# Antibody Fv variants against the BamA POTRA domain

The target is a POTRA domain of Haemophilus influenzae outer membrane protein assembly factor BamA: FVAKDIRVDGVQGDLEQQIRASLPVRAGQRVTDNDVANIVRSLFVSGRFDDVKAHQEGDVLVVSVVAK

The starting Fv, with heavy and light chains each numbered sequentially: VH: EVQLVESGGGLVQPGGSLRLSCAASGFTFSKFLMNWVRQAPGKGLEWVGEIAIKSLGYTTHYAESVKGRFTISRDDSKNSLYLQMNSLKTEDTAVYYCARQPYRRGDSSNPNDYEAPWGQGTTVTVSS VL: DIVMTQTPLSLSVTPGQPASISCKSSQSAPPLLAKVAYNWVLQKPGQSPQRLIYEISNRDSGVPDRFSGSGSGTDFTLKISRVEAEDVGVYYCMQFFQGTTFGQGTKLEIK

Structure prediction before any mutation:
Amino acid sequence: FVAKDIRVDGVQGDLEQQIRASLPVRAGQRVTDNDVANIVRSLFVSGRFDDVKAHQEGDVLVVSVVAK
Amino acid sequence: EVQLVESGGGLVQPGGSLRLSCAASGFTFSKFLMNWVRQAPGKGLEWVGEIAIKSLGYTTHYAESVKGRFTISRDDSKNSLYLQMNSLKTEDTAVYYCARQPYRRGDSSNPNDYEAPWGQGTTVTVSS
Amino acid sequence: DIVMTQTPLSLSVTPGQPASISCKSSQSAPPLLAKVAYNWVLQKPGQSPQRLIYEISNRDSGVPDRFSGSGSGTDFTLKISRVEAEDVGVYYCMQFFQGTTFGQGTKLEIK
């Protein structure tokens, strides 16, 4: 799907910006299921989060994290 | 004590199949991505593939050299990692190691979660 | 795929002299993985591999302080300030930000 926007839930500030900078996609770009799996894997192996999820809500990519 | 113990290696002819196992103990197996890594005689380390945890959908990734022939699986209730190898070639001859994904651990109360263990390896020989 | 390129592939060092191993990644890691996803691994003769340096520059438990790691972006270095006989083996850099790949290995021998 084409993600009109990307929402990051569960963190704010510098960590949110680092997450956004680490995504392989930007708002307005096509997002595949493989992209979503790679996002979740990358954030998980960073060791910063207890939980990582990503899913589509309408035309928004939602990345949800629980910080350690 | 963290332990990874590989088994199931042996001699097999080209085109054959073999299933490797890795028994894990001393850590919470279900919380870690797991890898297979191999080493051909006299050669360097070559990553074979990885399998993710349940919350990440148990997704797998493979090196191009094994894609379509090898399948990684895990059984979290048995603390076990598996490698199903089909259509074996002589170039698959190697020592096969299982390894826990070497990522940073945060605030775990279990010091074993900070380790980066490798097993002792199991030898696969593919020969006529 | 991410390619990790080590130089040199072989070192022969007089005991007490320094050694340096270079590693270059074909791509930078994403910011959250920029340090986390790079390790050095040592395989001593007849042994399984073992982690030596994690997160570019941190020594694993029991690793002598003569070992140091450094680097950023795509360029990483492992240094041994004074090589000892026990340091023989093959040193690998590795990345795990996109799959996992190892460098070709650098064999360290004593002259």
């Amino acid at each position: 799907f084409v993600a009109k926007d990307i929402r990051v839930d569960g963190v704010q500030g510098d960590l949110e910006q680092q997450i956004r900078a680490s995504l392989p996609v930007r708002a307005g770009q096509r997002v595949t299921d493989n992209d979503v799996a790679n996002i979740v894997r990358s954030l998980f192996v960073s060791g910063r989060f207890d939980d990582v999820k990503a899913h589509q809500e309408g035309d928004v990519l939602v990345v949800s994290v629980v910080a350690k | 004590e963290v332990q990874l113990v590989e088994s199931g290696g042996g001699l097999v002819q080209p085109g054959g199949s073999l299933r490797l196992s890795c028994a894990a103990s001393g850590f919470t197996f279900s919380k870690f991505l797991m890898n297979w890594v191999r080493q051909a005689p006299g050669k360097g380390l070559e990553w074979v593939g990885e399998i993710a945890i349940k919350s990440l959908g148990y997704t797998t990734h493979y090196a191009e050299s094994v894609k379509g022939r090898f399948t990684i699986s895990r059984d979290d209730s048995k603390n076990s990692l598996y490698l199903q190898m089909n259509s074996l070639k002589t170039e698959d001859t190697a020592v096969y190691y299982c390894a826990r994904q070497p990522y940073r651990r945060g605030d775990s109360s279990n010091p074993n979660d900070y380790e980066a263990p490798w097993g002792q390896g199991t030898t696969v020989t593919v020969s006529s | 795929d991410i390619v990790m390129t080590q130089t040199p592939l072989s070192l022969s060092v007089t005991p007490g002299q320094p050694a340096s191993i270079s590693c270059k990644s074909s791509q930078s890691a994403p910011p959250l993985l920029a340090k986390v996803a790079y390790n050095w691994v040592l395989q001593k003769p007849g042994q399984s591999p073992q982690r030596l340096i994690y997160e570019i520059s941190n020594r694993d438990s029991g690793v002598p302080d003569r070992f140091s790691g450094s680097g950023s972006g795509t360029d990483f270095t492992l240094k041994i300030s004074r090589v000892e006989a026990e340091d023989v083996g093959v040193y690998y850099c590795m990345q795990f930000f996109q799959g996992t790949t190892f460098g070709q290995g650098t064999k360290l021998e004593i002259k």

All structures and effects on binding here are computed, not measured.

## Heavy CDR3 and the light chain loops

The first candidate combines heavy R105Y and D107E with light P31L. Heavy Arg105 has no stable contact, heavy Asp107 grazes target Lys68, and light Pro31 rests on target Ala21 and Ser22. With these mutations, predicted binding suffers badly.

Heavy Glu107 reaches target Gly47 and Lys68, heavy Tyr105 finds no partner, and light Leu31 shifts to target Gln18. These contacts don't explain so large a drop.

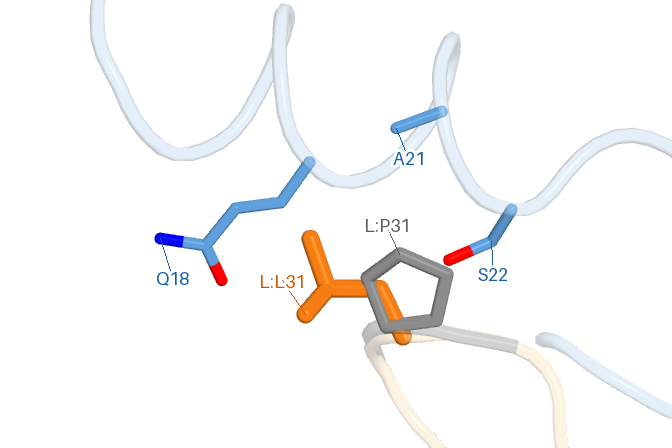
Light P31L near target Gln18, Ala21 and Ser22, with the old side chain gray, the new one orange and target residues blue. Here and below, any dashes link polar atoms that lie close in one sampled model; the text goes by what most predictions agree on, which may be fewer bonds.

Next come heavy Y103E and D107Y, replacing residues that only brush target Phe44 and Lys68, respectively. Given this pair, the binder is predicted to bind better, and it becomes the baseline.

Heavy Glu103 forms a salt bridge with target Lys68, while heavy Tyr107 lies against that lysine and hydrogen-bonds to target Arg48. An acid and a polar ring both plausibly suit this basic patch, so neither gets sole credit.

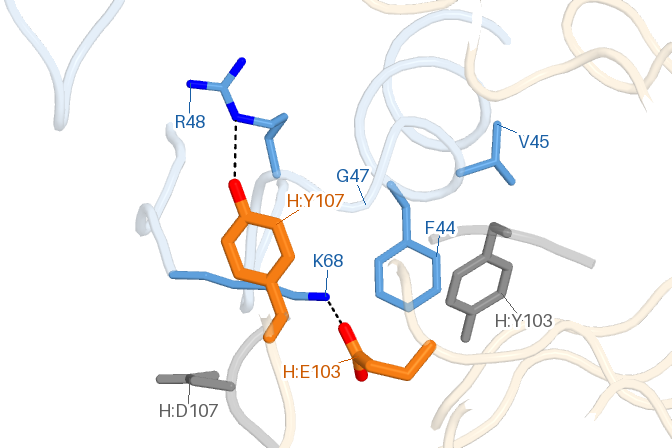
Heavy D107Y and Y103E with target Phe44, Arg48 and Lys68.

Heavy Y58G with light K35D and Q98N changes two residues without lasting contacts, plus light Gln98, which skims target Arg41. This variant is predicted to be about as effective as the baseline, which stays. Light Asn98 skims the same arginine, and the other two positions remain unengaged.

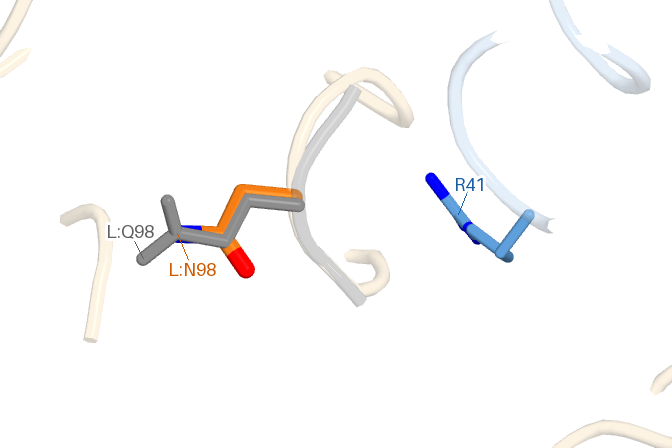
Light Q98N beside target Arg41.

## Around target Phe44 and Lys68

Heavy Y58G and light K35D return, now with heavy A52L. None of the three original residues holds a steady contact. Should these be adopted, the target is expected to be held slightly more tightly, and all three carry forward.

Heavy Leu52 reaches target Phe44 and light Asp35 forms a salt bridge with target Arg48, although heavy Tyr107 loses its hydrogen bond. Extra nonpolar cover for the phenyl ring is a reasonable explanation, but the leucine is never tested alone.

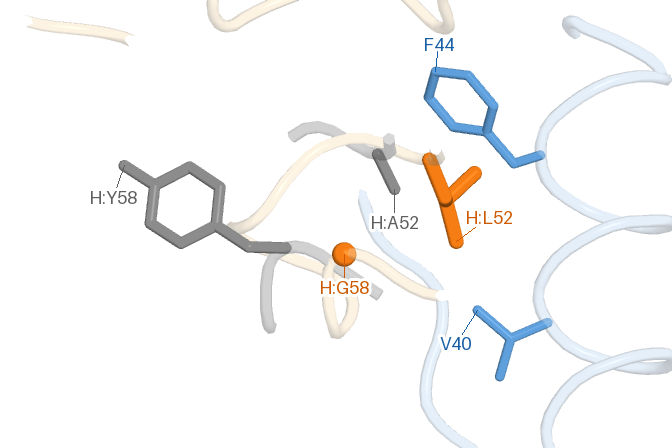
Heavy A52L and Y58G with target Val40 and Phe44.

Heavy Y107N replaces a ring that now leans only on target Lys68. According to the prediction, it makes the binder slightly better at holding the target, and it joins the baseline.

Heavy Asn107 keeps that contact and adds a hydrogen bond to the backbone of target Gly47. The short amide seems to fit this loop well enough to offset losing the heavy Glu103 salt bridge.

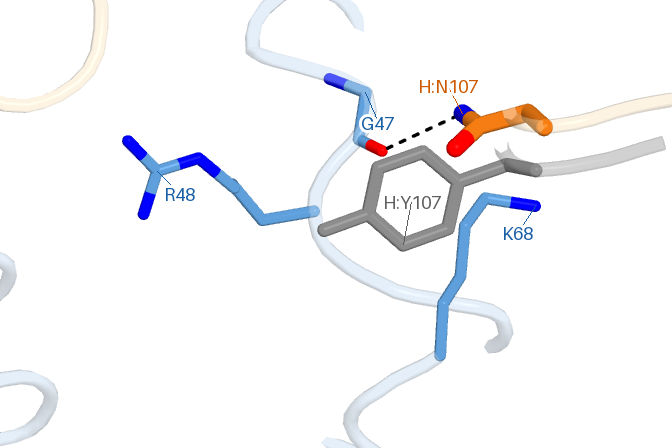
Heavy Y107N with target Gly47, Arg48 and Lys68.

## The target helix around Arg41

Heavy L33F enlarges a CDR1 leucine that lightly touches target Arg41, Phe44 and Val45. Here, modelled binding suffers.

Heavy Phe33 packs against target Phe44 and Val45, but heavy Leu52 loses Phe44, heavy Thr59 loses target Ala37, and heavy His61 loses its hydrogen bond to target Asn38. The ring probably crowds its neighbours off the helix.

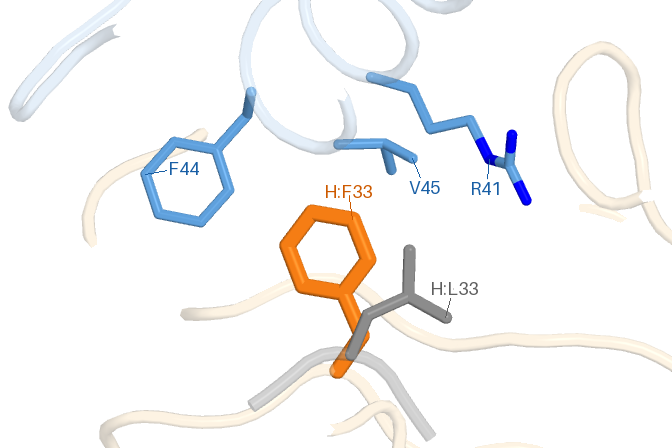
Heavy L33F with target Arg41, Phe44 and Val45.

Heavy T59F and light Q98E alter a threonine on target Ala37 and a glutamine at the fringe of target Arg41. With both, the binder is expected to bind much as before, so neither is kept.

Heavy Phe59 adds target Val40, while light Glu98 forms no salt bridge. Heavy Arg104 also slips off target Arg48, perhaps cancelling any gain.

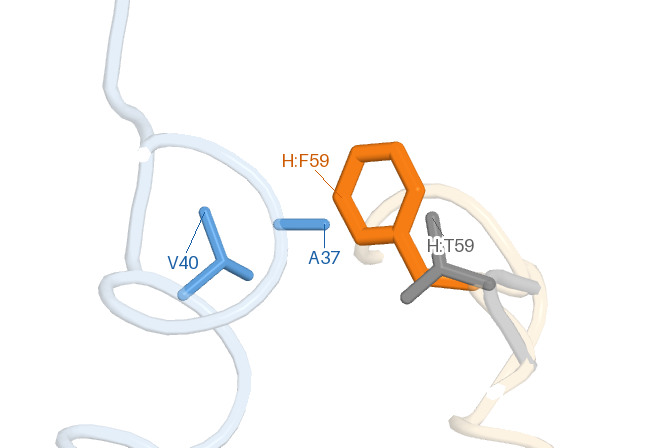
Heavy T59F with target Ala37 and Val40.

Light G99F adds a side chain where the CDR3 backbone hydrogen-bonds to target Arg41. This candidate is a weaker predicted binder than the baseline.

The backbone bond survives, but heavy Thr59 and His61 lose contacts with target Ala37, Asn38 and Arg41. Glycine probably leaves the room those residues need to settle on the helix.

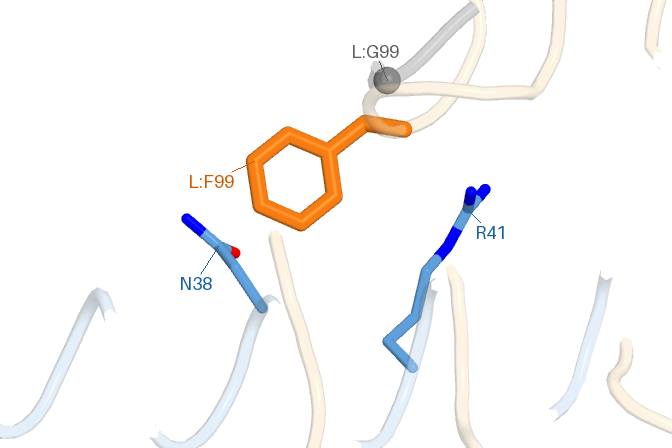
Light G99F with target Asn38 and Arg41.

Light G99L changes the same glycine, alongside light A37G, at a position off the interface, and heavy N107Y, which replaces the asparagine bonded to target Gly47. Should these be adopted, the modelled hold on the target weakens.

Light Leu99 touches target Arg41 without the backbone bond, and heavy Tyr107 keeps only target Lys68. Heavy Thr59 and His61 again lose contacts, consistent with crowding, though all three mutations may contribute.

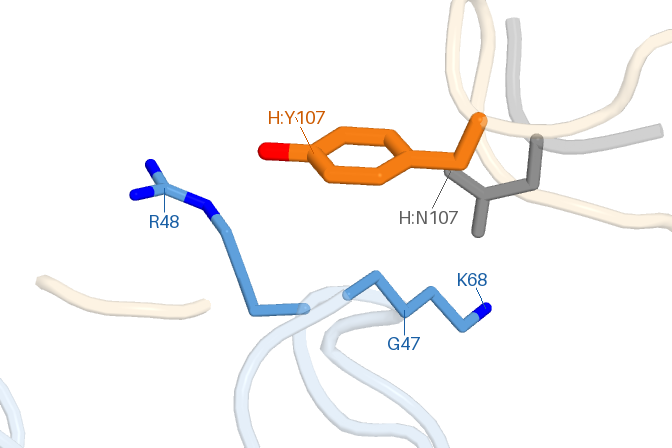
Heavy N107Y with target Gly47, Arg48 and Lys68.

## The basic patch at target Arg48 and Lys68

Heavy N107Y is next paired with heavy R105K, changing the asparagine on target Gly47 and Lys68 and an arginine with no regular partner. The prediction makes the binder about as good at holding the target, and the baseline stands.

Heavy Lys105 stays unengaged. The bond to target Gly47 goes, but heavy Glu103 regains its salt bridge, which may compensate.

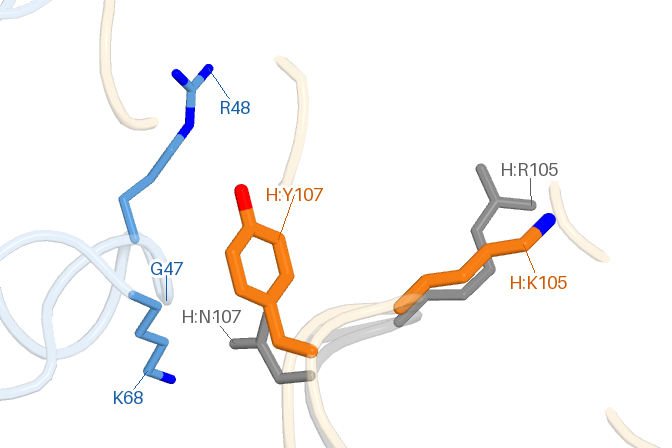
Heavy N107Y and R105K with target Gly47, Arg48 and Lys68.

Heavy E103R and D113Y with light D35G replace three acids. Heavy Glu103 grazes target Lys68, light Asp35 now only grazes target Arg48, and heavy Asp113 has no stable contact. On this combination, computed binding suffers.

Heavy Arg103 meets target Phe44, the other two make no lasting contact, and heavy Arg104 ends up near the like charge of target Lys68. A more positive binder probably suits this patch poorly.

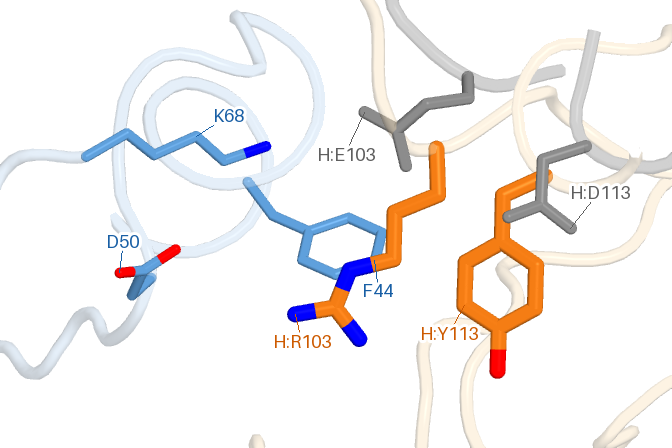
Heavy E103R and D113Y with target Phe44, Asp50 and Lys68.

## Light CDR1 and the heavy chain loops

Light L32F comes with heavy P102G and N107D. Light Leu32 nestles among target Gln18, Ile19, Ser22, Arg48 and Phe49; heavy Asn107 bonds to target Gly47, and heavy Pro102 has no steady partner. Given these, the binder is predicted to bind far worse.

Light Phe32 touches more of the target, including Leu15 and Leu43, but heavy Asp107 disengages and heavy Glu50, Leu52 and Thr59 lose packing on the helix. An oversized ring, a looser CDR3 or the lost hydrogen bond could each be responsible.

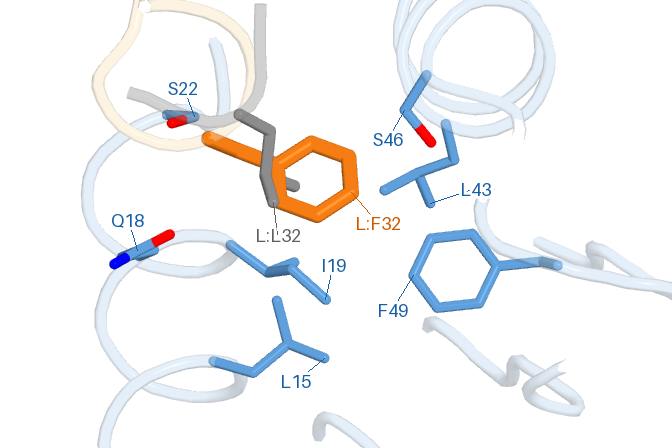
Light L32F with target Leu15, Gln18, Ile19, Ser22, Leu43 and Phe49.

Heavy L52M with light P30H and V36F changes residues that sit, respectively, on target Phe44, on Ser22, and loosely beside Val45 and Ser46. The result is a weaker binder in the model.

Heavy Met52 adds target Arg41, light His30 keeps Ser22, and light Phe36 presses on Val45. However, heavy Arg104 loses its packing on target Gly47 and Arg48, suggesting that the new side chains disturb the fit elsewhere.

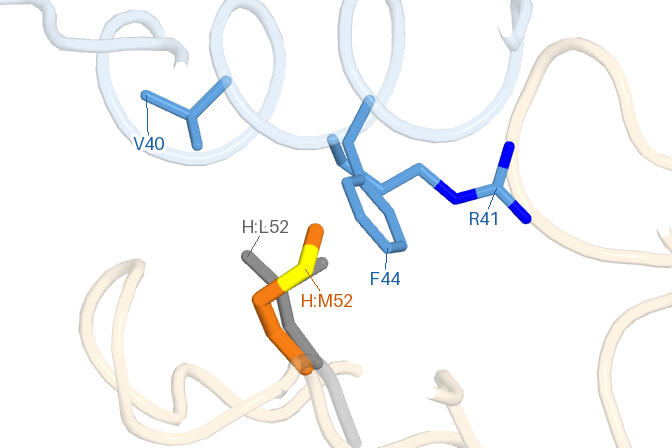
Heavy L52M with target Val40, Arg41 and Phe44.

Heavy L56D, E103Q and N107Y replace a leucine covering target Val40 and Phe44 and two residues beside target Lys68. Should they be adopted, the target is expected to be held more weakly.

Heavy Gln103 hydrogen-bonds to target Lys68, and heavy Tyr107 lies on Arg48 and Lys68. Heavy Asp56 bonds to the backbone of target Val52 but sits near target Asp51. Trading nonpolar packing for charge repulsion is a likely cost.

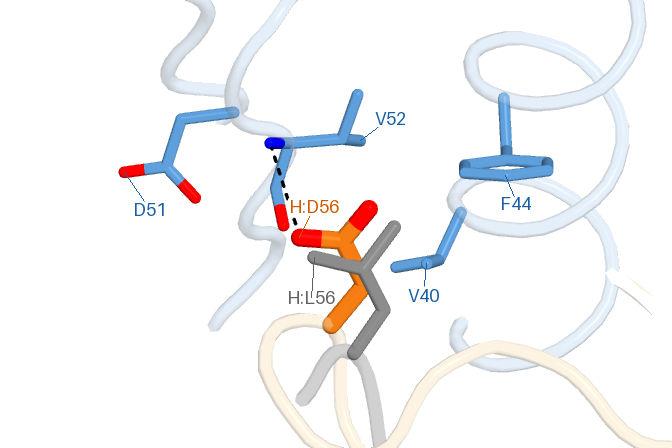
Heavy L56D with target Val40, Phe44, Asp51 and Val52.

Another candidate joins heavy N107Y, at target Gly47, to light P31E and F97W. Light Pro31 rests on target Ala21 and Ser22, and the light Phe97 backbone bonds to target Arg41. By the prediction, the binder becomes worse at holding the target.

Light Trp97 keeps its bond, heavy Tyr107 retains only target Lys68, and light Glu31 moves to target Gln18. Light Leu32 loses its backbone bond to target Ser22, so light CDR1 may be unseated.

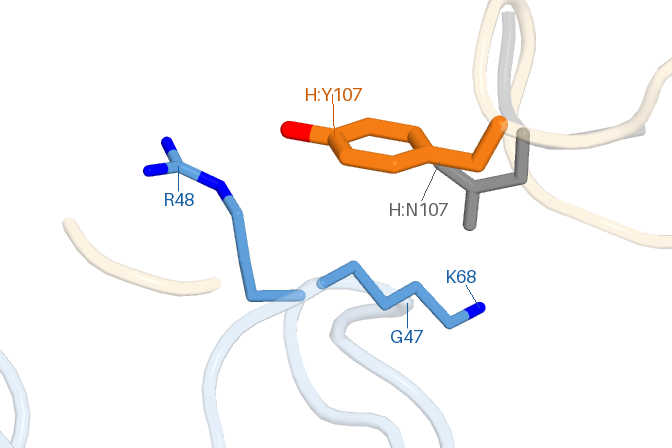
Heavy N107Y beside target Gly47, Arg48 and Lys68.

Light P31Y alone replaces that proline on target Ala21 and Ser22. In this case predicted binding is essentially unaffected, and the baseline stays.

Light Tyr31 touches target Gln18 and makes a backbone bond to Ser22, as leucine did in the first candidate. Proline therefore seems dispensable, and its removal alone is unlikely to explain the earlier losses.

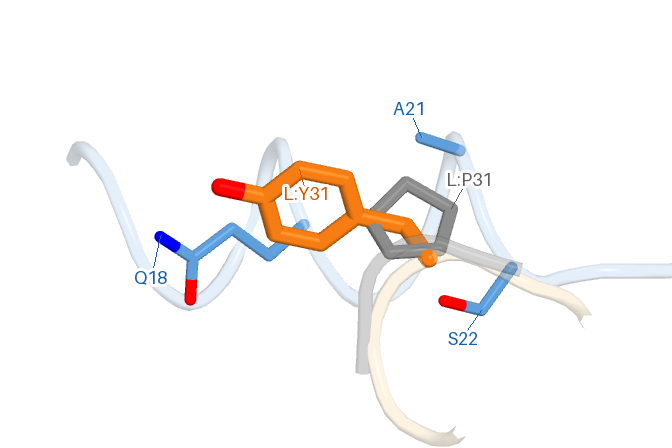
Light P31Y with target Gln18, Ala21 and Ser22.

Heavy N107Y and light A37G now appear as a pair, changing the asparagine on target Gly47 and Lys68 and an alanine without target contact. Given both, the binder is expected to bind worse.

Heavy Tyr107 keeps target Lys68 and light Gly37 stays clear, yet light Leu32 loses packing on target Gln18 and Ser22. Since the tyrosine alone costs only a little, the glycine may add to the loss by loosening light CDR1.

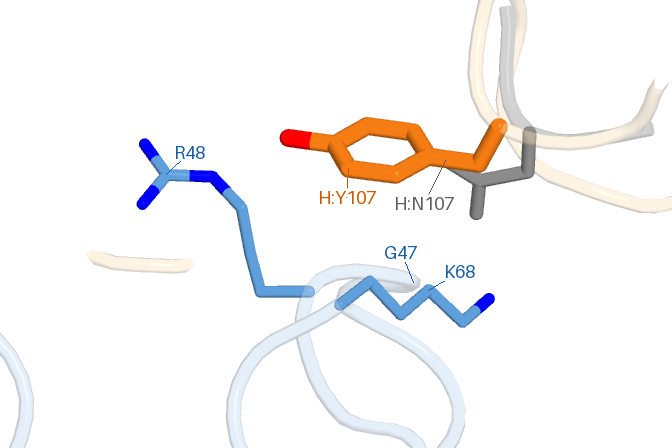
Heavy N107Y near target Gly47, Arg48 and Lys68.

Heavy I53F and light V36T change an isoleucine on target Phe44 and a valine skimming target Val45 and Ser46. This variant is computed to be a weaker binder than the baseline.

Heavy Phe53 still meets target Phe44 and light Thr36 brushes Ser46, but heavy Leu52 leaves Phe44 and heavy Arg104 loses its bond to the target Ser46 backbone. The larger ring may displace its neighbour, though the two mutations aren't separated.

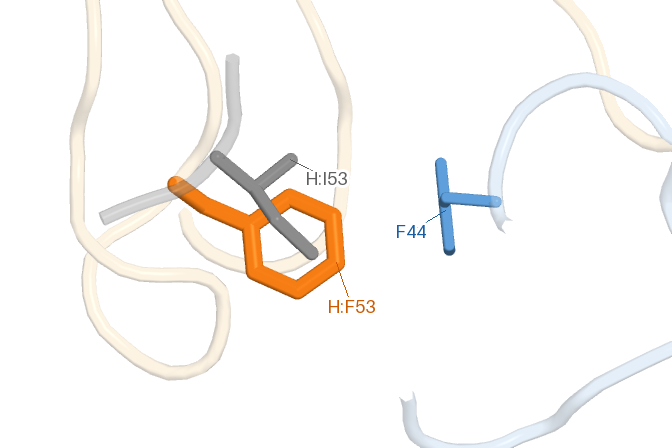
Heavy I53F with target Phe44.

## The whole interface

The best design carries heavy A52L, Y58G, Y103E and D107N with light K35D. Its interface is confidently modelled, and it is predicted to bind far better than the start: VH: EVQLVESGGGLVQPGGSLRLSCAASGFTFSKFLMNWVRQAPGKGLEWVGEILIKSLGGTTHYAESVKGRFTISRDDSKNSLYLQMNSLKTEDTAVYYCARQPERRGNSSNPNDYEAPWGQGTTVTVSS VL: DIVMTQTPLSLSVTPGQPASISCKSSQSAPPLLADVAYNWVLQKPGQSPQRLIYEISNRDSGVPDRFSGSGSGTDFTLKISRVEAEDVGVYYCMQFFQGTTFGQGTKLEIK

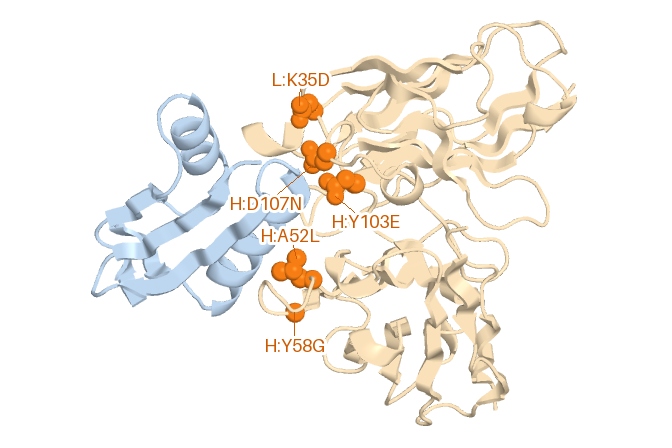
The final complex, with the target pale blue, the binder pale orange and side chains that differ from the start as orange spheres.

The predictions favor aliphatic residues at heavy 52, 53 and 56 around target Phe44 and Val40. Target Arg41 is held by heavy Glu50 and the light CDR3 backbone, with glycine preferred at light 99. Light Leu32 and Leu33 supply packing near target Ser22 and Val45. Near target Gly47, Arg48 and Lys68, the favored arrangement is asparagine at heavy 107 with acids at heavy 103 and light 35.

They disfavor phenylalanine at heavy 33 or light 99 and, less certainly because the mutations come in groups, an acid at heavy 56, glycine at light 37 and extra positive charge facing the basic patch. Light 31 and heavy 59 tolerate a ring without predicted benefit. Elsewhere, a larger side chain often gains contacts of its own while its neighbours lose theirs.